Mutating a minibinder against the DNA polymerase III psi subunit

The target is the psi subunit of DNA polymerase III from Pseudomonadota.

Target sequence: MNEQQTIEALAWRILLCHKHPVSARLRFLIPSEAGVVLPQALPKLAVIAEQEQEAPVQCHPATALRCLQEALDIDWPLEPVGEFQLNMEVPGQILPVYLVALSGHELREPPPGTRWIDLPQSIGMPWLDRELLRRVYEVLIGFG

Starting binder sequence: GLEEEIIEAIKRLMNFDDNEELQEIAIRFAEMIIYMLWQIEARGIEGEDYERILRFIIEIYKEFMRKLEEIEQ

Co-folded model of the target and the binder:
Amino acid sequence: MNEQQTIEALAWRILLCHKHPVSARLRFLIPSEAGVVLPQALPKLAVIAEQEQEAPVQCHPATALRCLQEALDIDWPLEPVGEFQLNMEVPGQILPVYLVALSGHELREPPPGTRWIDLPQSIGMPWLDRELLRRVYEVLIGFG
Amino acid sequence: GLEEEIIEAIKRLMNFDDNEELQEIAIRFAEMIIYMLWQIEARGIEGEDYERILRFIIEIYKEFMRKLEEIEQ
């Protein structure tokens, strides 16, 4: 019961990616079961906010990243990507989604309950998941 | 239909060959297909034009696969 309430009250989510430094191949660490954000799925009624809005209670990206690494029991060289700005609307709440990038040439072993995917593996996912990944692509690679 | 054919094409590209170099090439082609699908959606293309573009994507996929298989040999 308390875990279900804290899941919906969690003040942030993170998209975790790796862009290969030579090839620019873009990969994402996602939950094994559903969705593309960490550490847990978006609330059921979440939609992407069309207007720039500040979350009423906001955790700094560096703090969110530290919490994520503790939750996944990882110590990876991850850095927030400040150019990525995205908020989700849920009833009564604005929920920031931060982007973090793994540095280096190699992926790390995915922690339990997660998996790495290449972008094309998003084919067939719900529109919201595909749109989140598209926006990451736009920020990191661009449409050109 | 056409959409299911594209989904299957992506699946095949993502699992094309144990050869890492050829698999990388297949993955990069699959990324191009995703980009093309994003452009269709962004421009609001529907109906016959939508189907025409999907058939084009399938056509270039088939030609790409023929080329990859020639390299394997």
């Amino acid at each position: 019961m308390n875990e279900q309430q804290t899941i919906e009250a969690l003040a942030w989510r993170i998209l975790l990616c790796h862009k290969h430094p030579v090839s620019a191949r873009l990969r994402f660490l996602i939950p094994s079961e559903a969705g593309v954000v960490l550490p847990q799925a978006l609330p059921k009624l979440a939609v992407i906010a069309e207007q720039e809005q500040e979350a009423p209670v906001q955790c700094h990206p560096a703090t969110a990243l530290r919490c994520l690494q503790e939750a996944l029991d990882i110590d990876w060289p991850l850095e927030p990507v400040g150019e990525f700005q995205l908020n989700m609307e849920v009833p009564g709440q604005i929920l920031p989604v931060y982007l973090v990038a793994l540095s280096g040439h190699e992926l790390r072993e995915p922690p339990p309950g997660t998996r790495w995917i290449d972008l094309p593996q998003s084919i067939g996912m719900p529109w919201l998941d595909r749109e989140l990944l598209r926006r990451v692509y736009e920020v990191l690679i661009g449409f050109g | 239909g056409l959409e299911e054919e594209i989904i299957e094409a992506i699946k095949r590209l993502m699992n094309f060959d144990d050869n890492e170099e050829l698999q990388e090439i297949a993955i990069r082609f699959a990324e191009m297909i995703i980009y093309m699908l994003w452009q269709i959606e962004a421009r609001g293309i529907e109906g016959e034009d939508y189907e025409r573009i999907l058939r084009f994507i399938i056509e270039i996929y088939k030609e790409f696969m023929r080329k990859l298989e020639e390299i394997e040999q």

All structures and binding effects described here are computed, not measured.

Carrying L22I, the binder is probably no different in affinity from the starting design. Position 22 is in the binder's second helix, and neither leucine nor isoleucine makes steady contact with the target there, so the interface has little reason to notice. The starting design remains the current lead.

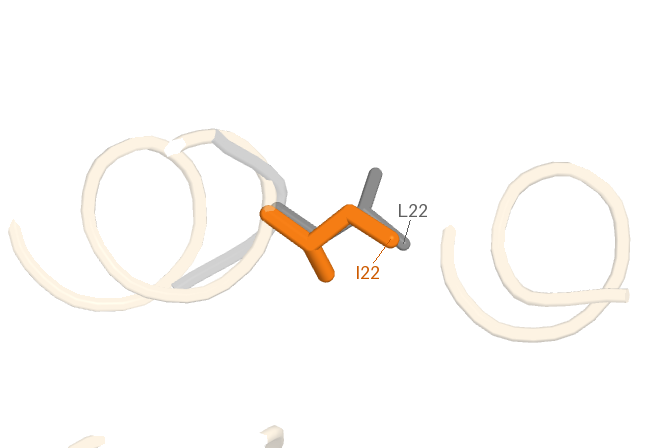
L22I, with no target residue near enough to draw; close-ups show the old side chain in gray, the new one in orange and target residues in blue. Dashes in these pictures mark polar contacts in a single prediction; the text goes by what most predictions agree on, which may be fewer bonds.

As for I7R+R28V+I34V, the binder ends up with better predicted binding. In the first helix, Ile7 packs against the target's Ile123, while Arg7 has no lasting contact. In the second helix, Arg28 hydrogen-bonds to the backbone of the target's Ser23, whereas Val28 rests against Ser23 and Arg25. Val34 keeps isoleucine's contacts with the target's Leu119 and Pro120 but lets go of Ile123. The binder's Glu24 also gains a hydrogen bond to Ser23. Removing a positive charge near Arg25 may help, but no single change can take the credit. This mutant becomes the current lead.

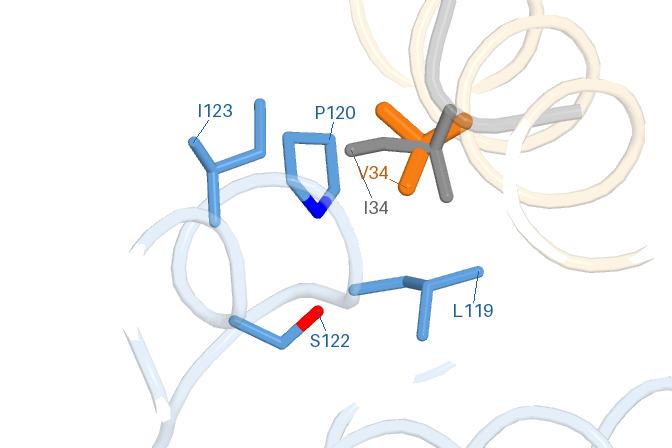
I34V, with target residues Leu119, Pro120, Ser122 and Ile123.

With M36Q, the binder is expected to bind about as tightly as the current lead. Neither side chain at this second-helix position holds onto the target. The binder's Met32 and Tyr35 lose touch with the target's Phe143, which suggests those contacts are dispensable. The change is not kept.

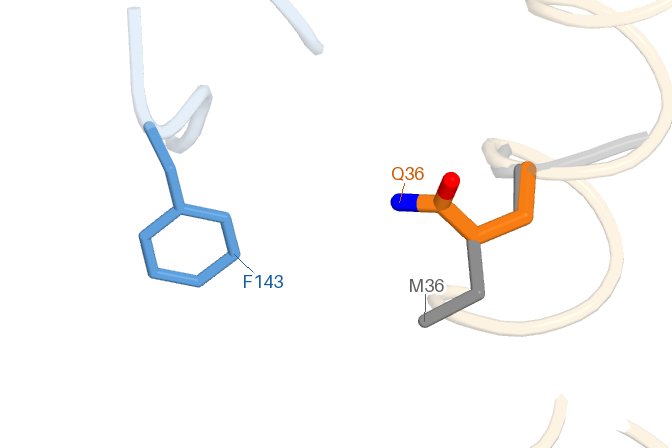
M36Q, with the target's Phe143.

Once M14I+I27Y+Y35V is introduced, the modelled binder holds the target far more loosely. Ile14, in the first helix, keeps methionine's contact with the target's Pro120 and trades Asp118 for Gln121. Tyr27 still touches the target's Arg25, as isoleucine does, and adds Pro120 and a hydrogen bond to Asp118. Val35 retains the target's Tyr137 and Phe143 but lacks tyrosine's reach to Arg134 and Glu138. The pose shifts, and the binder's Glu24 loses its hydrogen bond to Ser23. Either the smaller residue at 35 or the larger one at 27 could plausibly unseat the helix. The current lead stays.

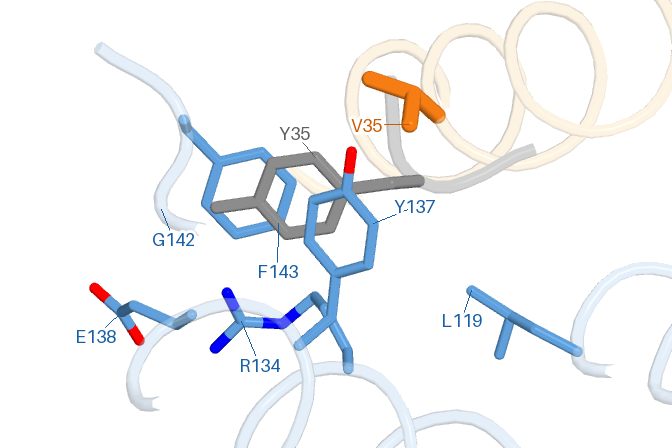
Y35V, with target residues Leu119, Arg134, Tyr137, Glu138, Gly142 and Phe143.

Q39I appears, in the predictions, to impair binding severely. The binder's Gln39 lies against Arg134 on a target helix and hydrogen-bonds to it, while Ile39 makes no steady contact. An amide can accept a hydrogen bond from arginine and a hydrocarbon cannot, which probably accounts for much of the loss. The change is dropped.

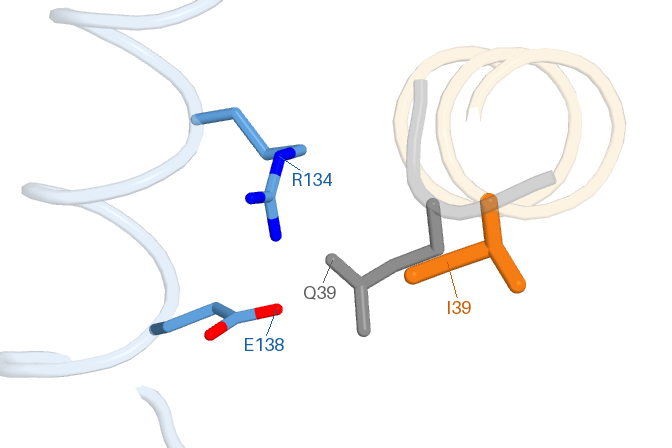
Q39I, with the target's Arg134 and Glu138.

Carrying E41W, the binder is probably much weaker than the current lead. Glu41, toward the end of the second helix, touches the target's Trp127 and forms a salt bridge with Arg130. Trp41 only leans on Arg130, and the binder's Ile10 and Val34 lose their contacts with Ile123 and Leu119, respectively. The salt bridge is gone, but those wider losses suggest that the bulky ring also disturbs how the binder sits. It is not kept.

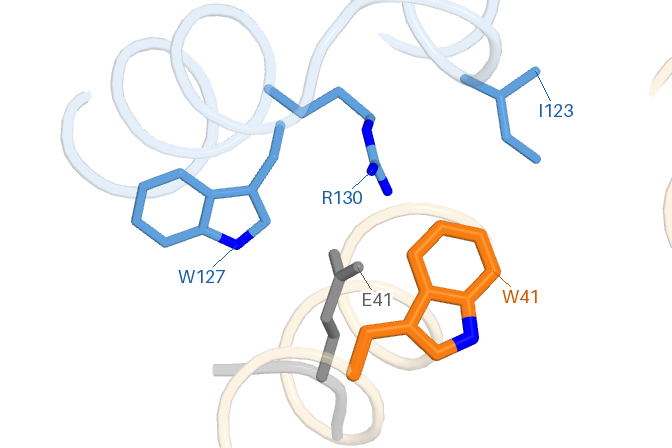
E41W, with target residues Ile123, Trp127 and Arg130.

As for E69R, predicted binding ends up about where it was. Position 69 is in the binder's third helix, and neither residue engages the target, which is presumably why even a charge reversal matters so little. The current lead is unchanged.

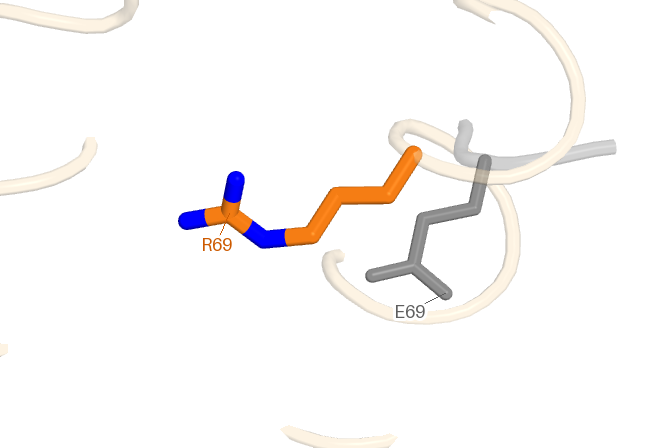
E69R, with no target residue near enough to draw.

With A30V+E31Q+M32E, the binder is expected to bind far less tightly. All three sit in the second helix. Ala30 only grazes the target's Pro120, and Val30 presses against it. Glu31 touches the target's Arg25 and Pro120 and hydrogen-bonds to the backbone of Leu26, with Asp118's like charge nearby. Gln31 keeps that bond, adds another to the Ala24 backbone, and reaches Leu119 and Tyr137. Glu32 gives up methionine's contact with the target's Phe143 and just brushes Tyr137. Crowding at 30 or a charge beside aromatic residues at 32 could be responsible, but this mutant cannot separate the changes. It is set aside.

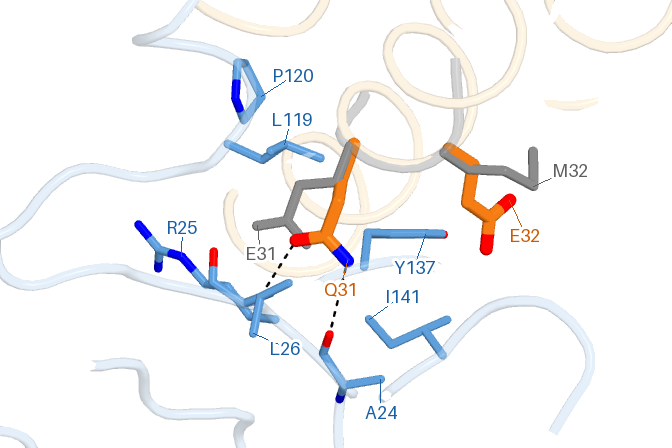
E31Q and M32E, with target residues including Ala24, Arg25, Leu26, Leu119, Pro120 and Tyr137.

Once R7A+I10V+E41I is in place, the binder is predicted to hold the target much as before. Ala7, like Arg7, stays clear of the target, and Val10 preserves isoleucine's contact with the target's Ile123. Ile41 loses both the Trp127 contact and the salt bridge, and hardly touches Arg130. Unless the other changes compensate, that salt bridge is not essential, which makes bulk the likelier problem with Trp41. The current lead stays.

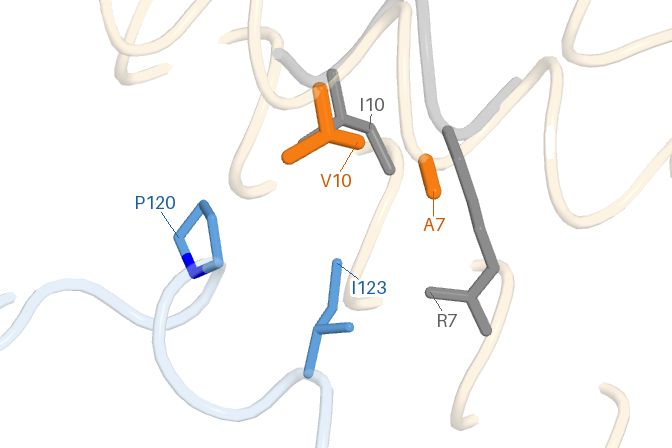
I10V and R7A, with the target's Pro120 and Ile123.

E31Q alone appears to have no real effect on computed binding. The binder's Gln31 hydrogen-bonds to the backbones of the target's Ala24 and Leu26 and sits against Leu119, Pro120 and Tyr137. It removes the like charge near Asp118 but also loses glutamate's contact with Arg25, so gains and losses may cancel. The earlier drop with A30V+E31Q+M32E therefore probably comes from the other two changes or from the combination. Glu31 is retained.

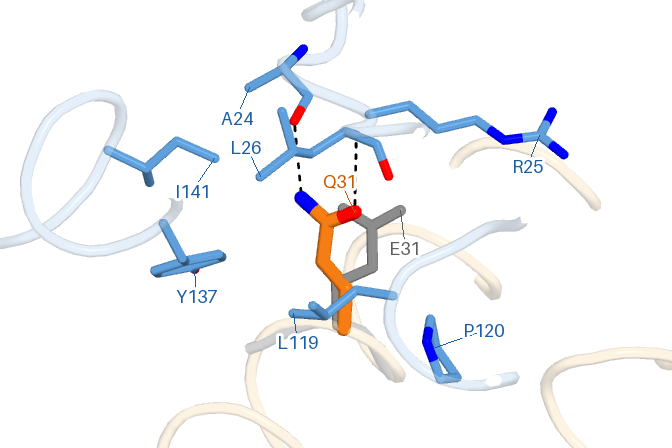
E31Q, with target residues including Ala24, Arg25, Leu26, Leu119, Pro120 and Tyr137.

Carrying E24G, the binder is probably far weaker than the current lead. Glu24, early in the second helix, lies against the target's Ser23 and Arg25, hydrogen-bonding to the serine and forming a salt bridge with the arginine. Glycine has no side chain to do any of this, and it also tends to destabilize helices. The likely reading is that Glu24 anchors this end of the interface, and it stays.

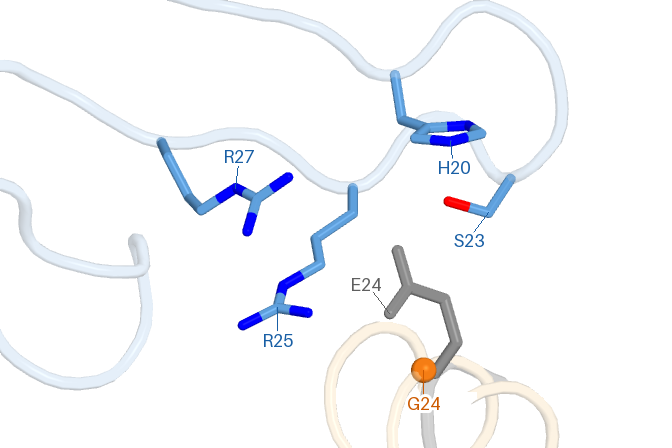
E24G, with target residues His20, Ser23, Arg25 and Arg27.

As for V34M, the binder ends up with much worse predicted binding. Val34, in the middle of the second helix, fits against Leu119 and Pro120 on a target helix. Met34 leaves both and reaches Ser122 and Ile123 instead, while the binder's Ile10 loses Ile123. Both side chains are hydrophobic, so shape seems to be the issue, with a compact, branched residue fitting better than a long, flexible one. Val34 stays.

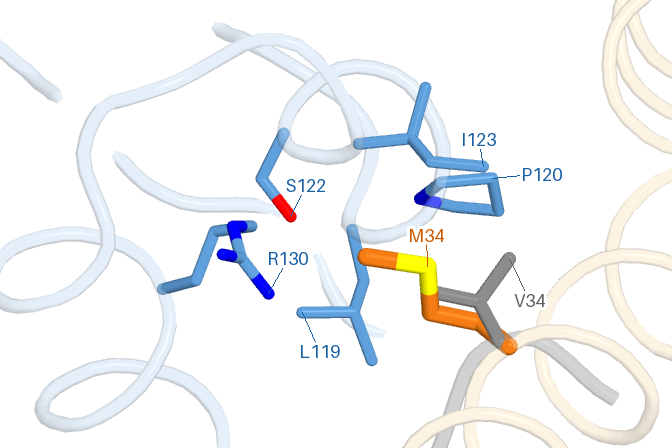
V34M, with target residues Leu119, Pro120, Ser122, Ile123 and Arg130.

With V28P+Y35F+M36A, the binder is expected to bind much less tightly. Pro28 loses valine's contacts with the target's Ser23 and Arg25, and the binder's Glu24 loses its packing against both as well. Phe35 keeps the target's Tyr137 and Phe143 but not Arg134 or Glu138, just as Val35 does. Ala36, like methionine, makes no steady contact. Proline lacks the backbone hydrogen that a helix relies on, so it may distort the stretch around Glu24, though the missing tyrosine hydroxyl could also matter. None of these is carried forward.

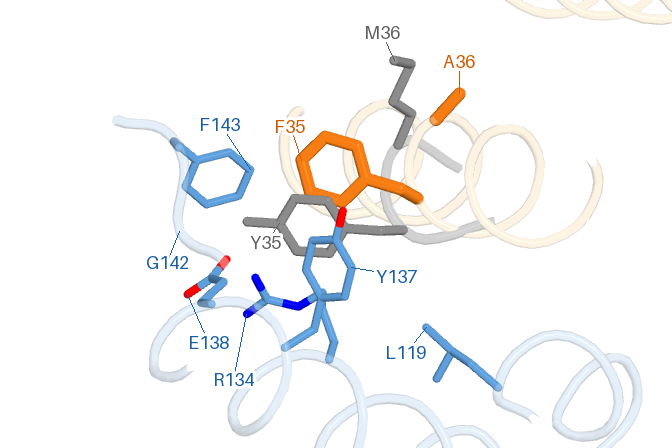
Y35F and M36A, with target residues including Arg134, Tyr137, Glu138 and Phe143.

Once I27V+E31R+A42S is introduced, predicted binding is far weaker. The complex can no longer be modelled reliably, so only the old contacts are informative. In the current lead, Ile27 and Glu31 both touch the target's Arg25, and Ala42 rests on its Arg134. Arginine at 31 would bring a long, positive side chain close to Arg25, making it a reasonable but unproven suspect. The current lead stays.

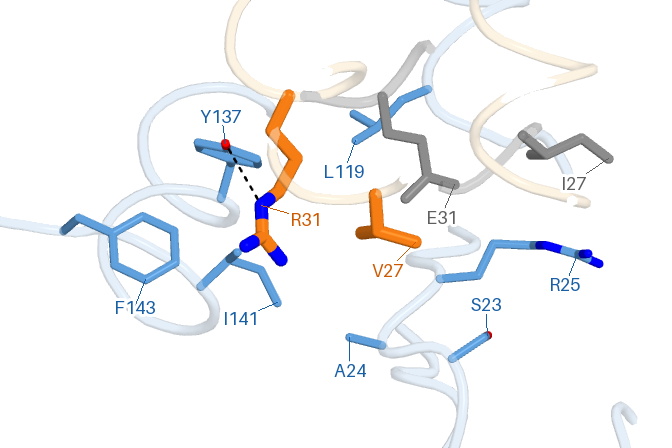
E31R and I27V, with target residues including Ser23, Ala24, Arg25, Leu119 and Tyr137.

R7K+A30L+Q39E appears to impair computed binding badly, again leaving no trustworthy pose. In the current lead, Arg7 is free of the target, Ala30 skims its Pro120, and Gln39 hydrogen-bonds to its Arg134. Leucine may be too large at 30, echoing the mutant with Val30. Glu39 could pair with Arg134 but might also be repelled by the target's nearby Glu138. Neither explanation is isolated, and the mutant is dropped.

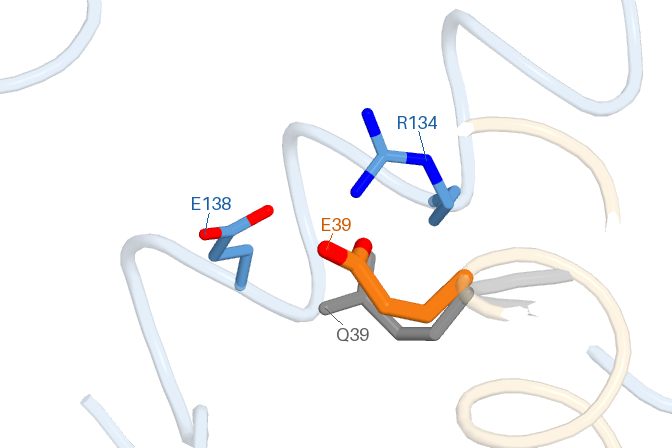
Q39E laid onto the current lead's pose, with the target's Arg134 and Glu138.

Carrying W38L, the binder is probably stronger than the current lead. Trp38, in the second helix, hydrogen-bonds to the target's Ser122 and touches Ile123, Arg130 and Arg134. Leu38 gives up Ser122 and Ile123, keeps both arginines and picks up Leu119. The binder's Tyr35 also gains contact with the target's Gly142. The smaller hydrophobic side chain may let the helix settle more comfortably, outweighing the lost hydrogen bond. The change is kept.

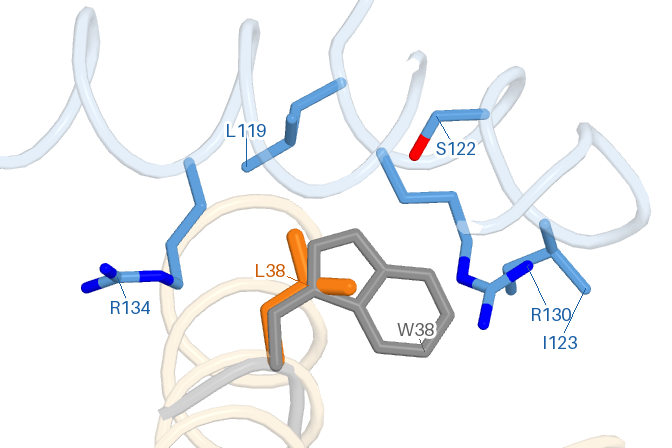
W38L, with target residues Leu119, Ser122, Ile123, Arg130 and Arg134.

The best design overall is I7R+R28V+I34V+W38L. It is predicted to bind far better than the starting design, with a confidently modelled interface.

Final binder sequence: GLEEEIREAIKRLMNFDDNEELQEIAIVFAEMIVYMLLQIEARGIEGEDYERILRFIIEIYKEFMRKLEEIEQ

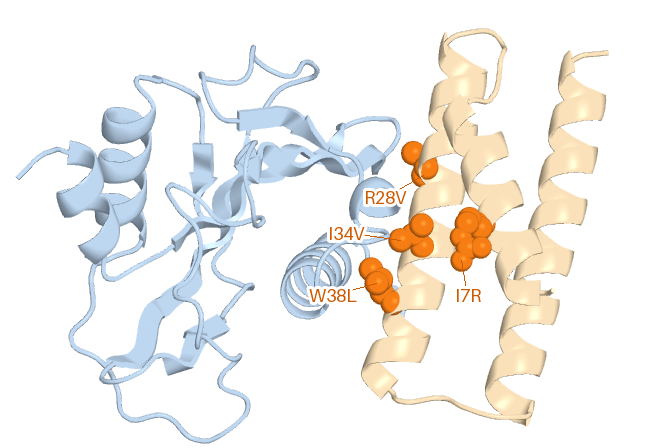
The final complex, with the target in pale blue, the binder in pale orange and the side chains that differ from the start as orange spheres.

The predictions favor a binder whose second helix carries the interface, with polar anchors on either side of a compact hydrophobic center. The anchors are Glu24, facing the target's Ser23 and Arg25, and Gln39, hydrogen-bonded to its Arg134. Between them, Val34 and Leu38 suit the surface around the target's Leu119 and Pro120, and position 31 accepts glutamate or glutamine, both of which bond to the target's backbone. From the first helix, Ile10 and Met14 add contacts with the target's Ile123 and Pro120, respectively. Val28, a small residue at 30 and Tyr35 also look worth keeping, although they are only ever changed in combination.

The predictions argue against stripping the polar side chains from binder positions 24 or 39, and against methionine at 34 or tryptophan at 38 or 41. Less certainly, they also disfavor proline at 28 and arginine at 31. The single changes at 22, 36 and 69 make little predicted difference. Across these mutants, the target seems to reward side chains of the right size more than extra bulk or extra contacts.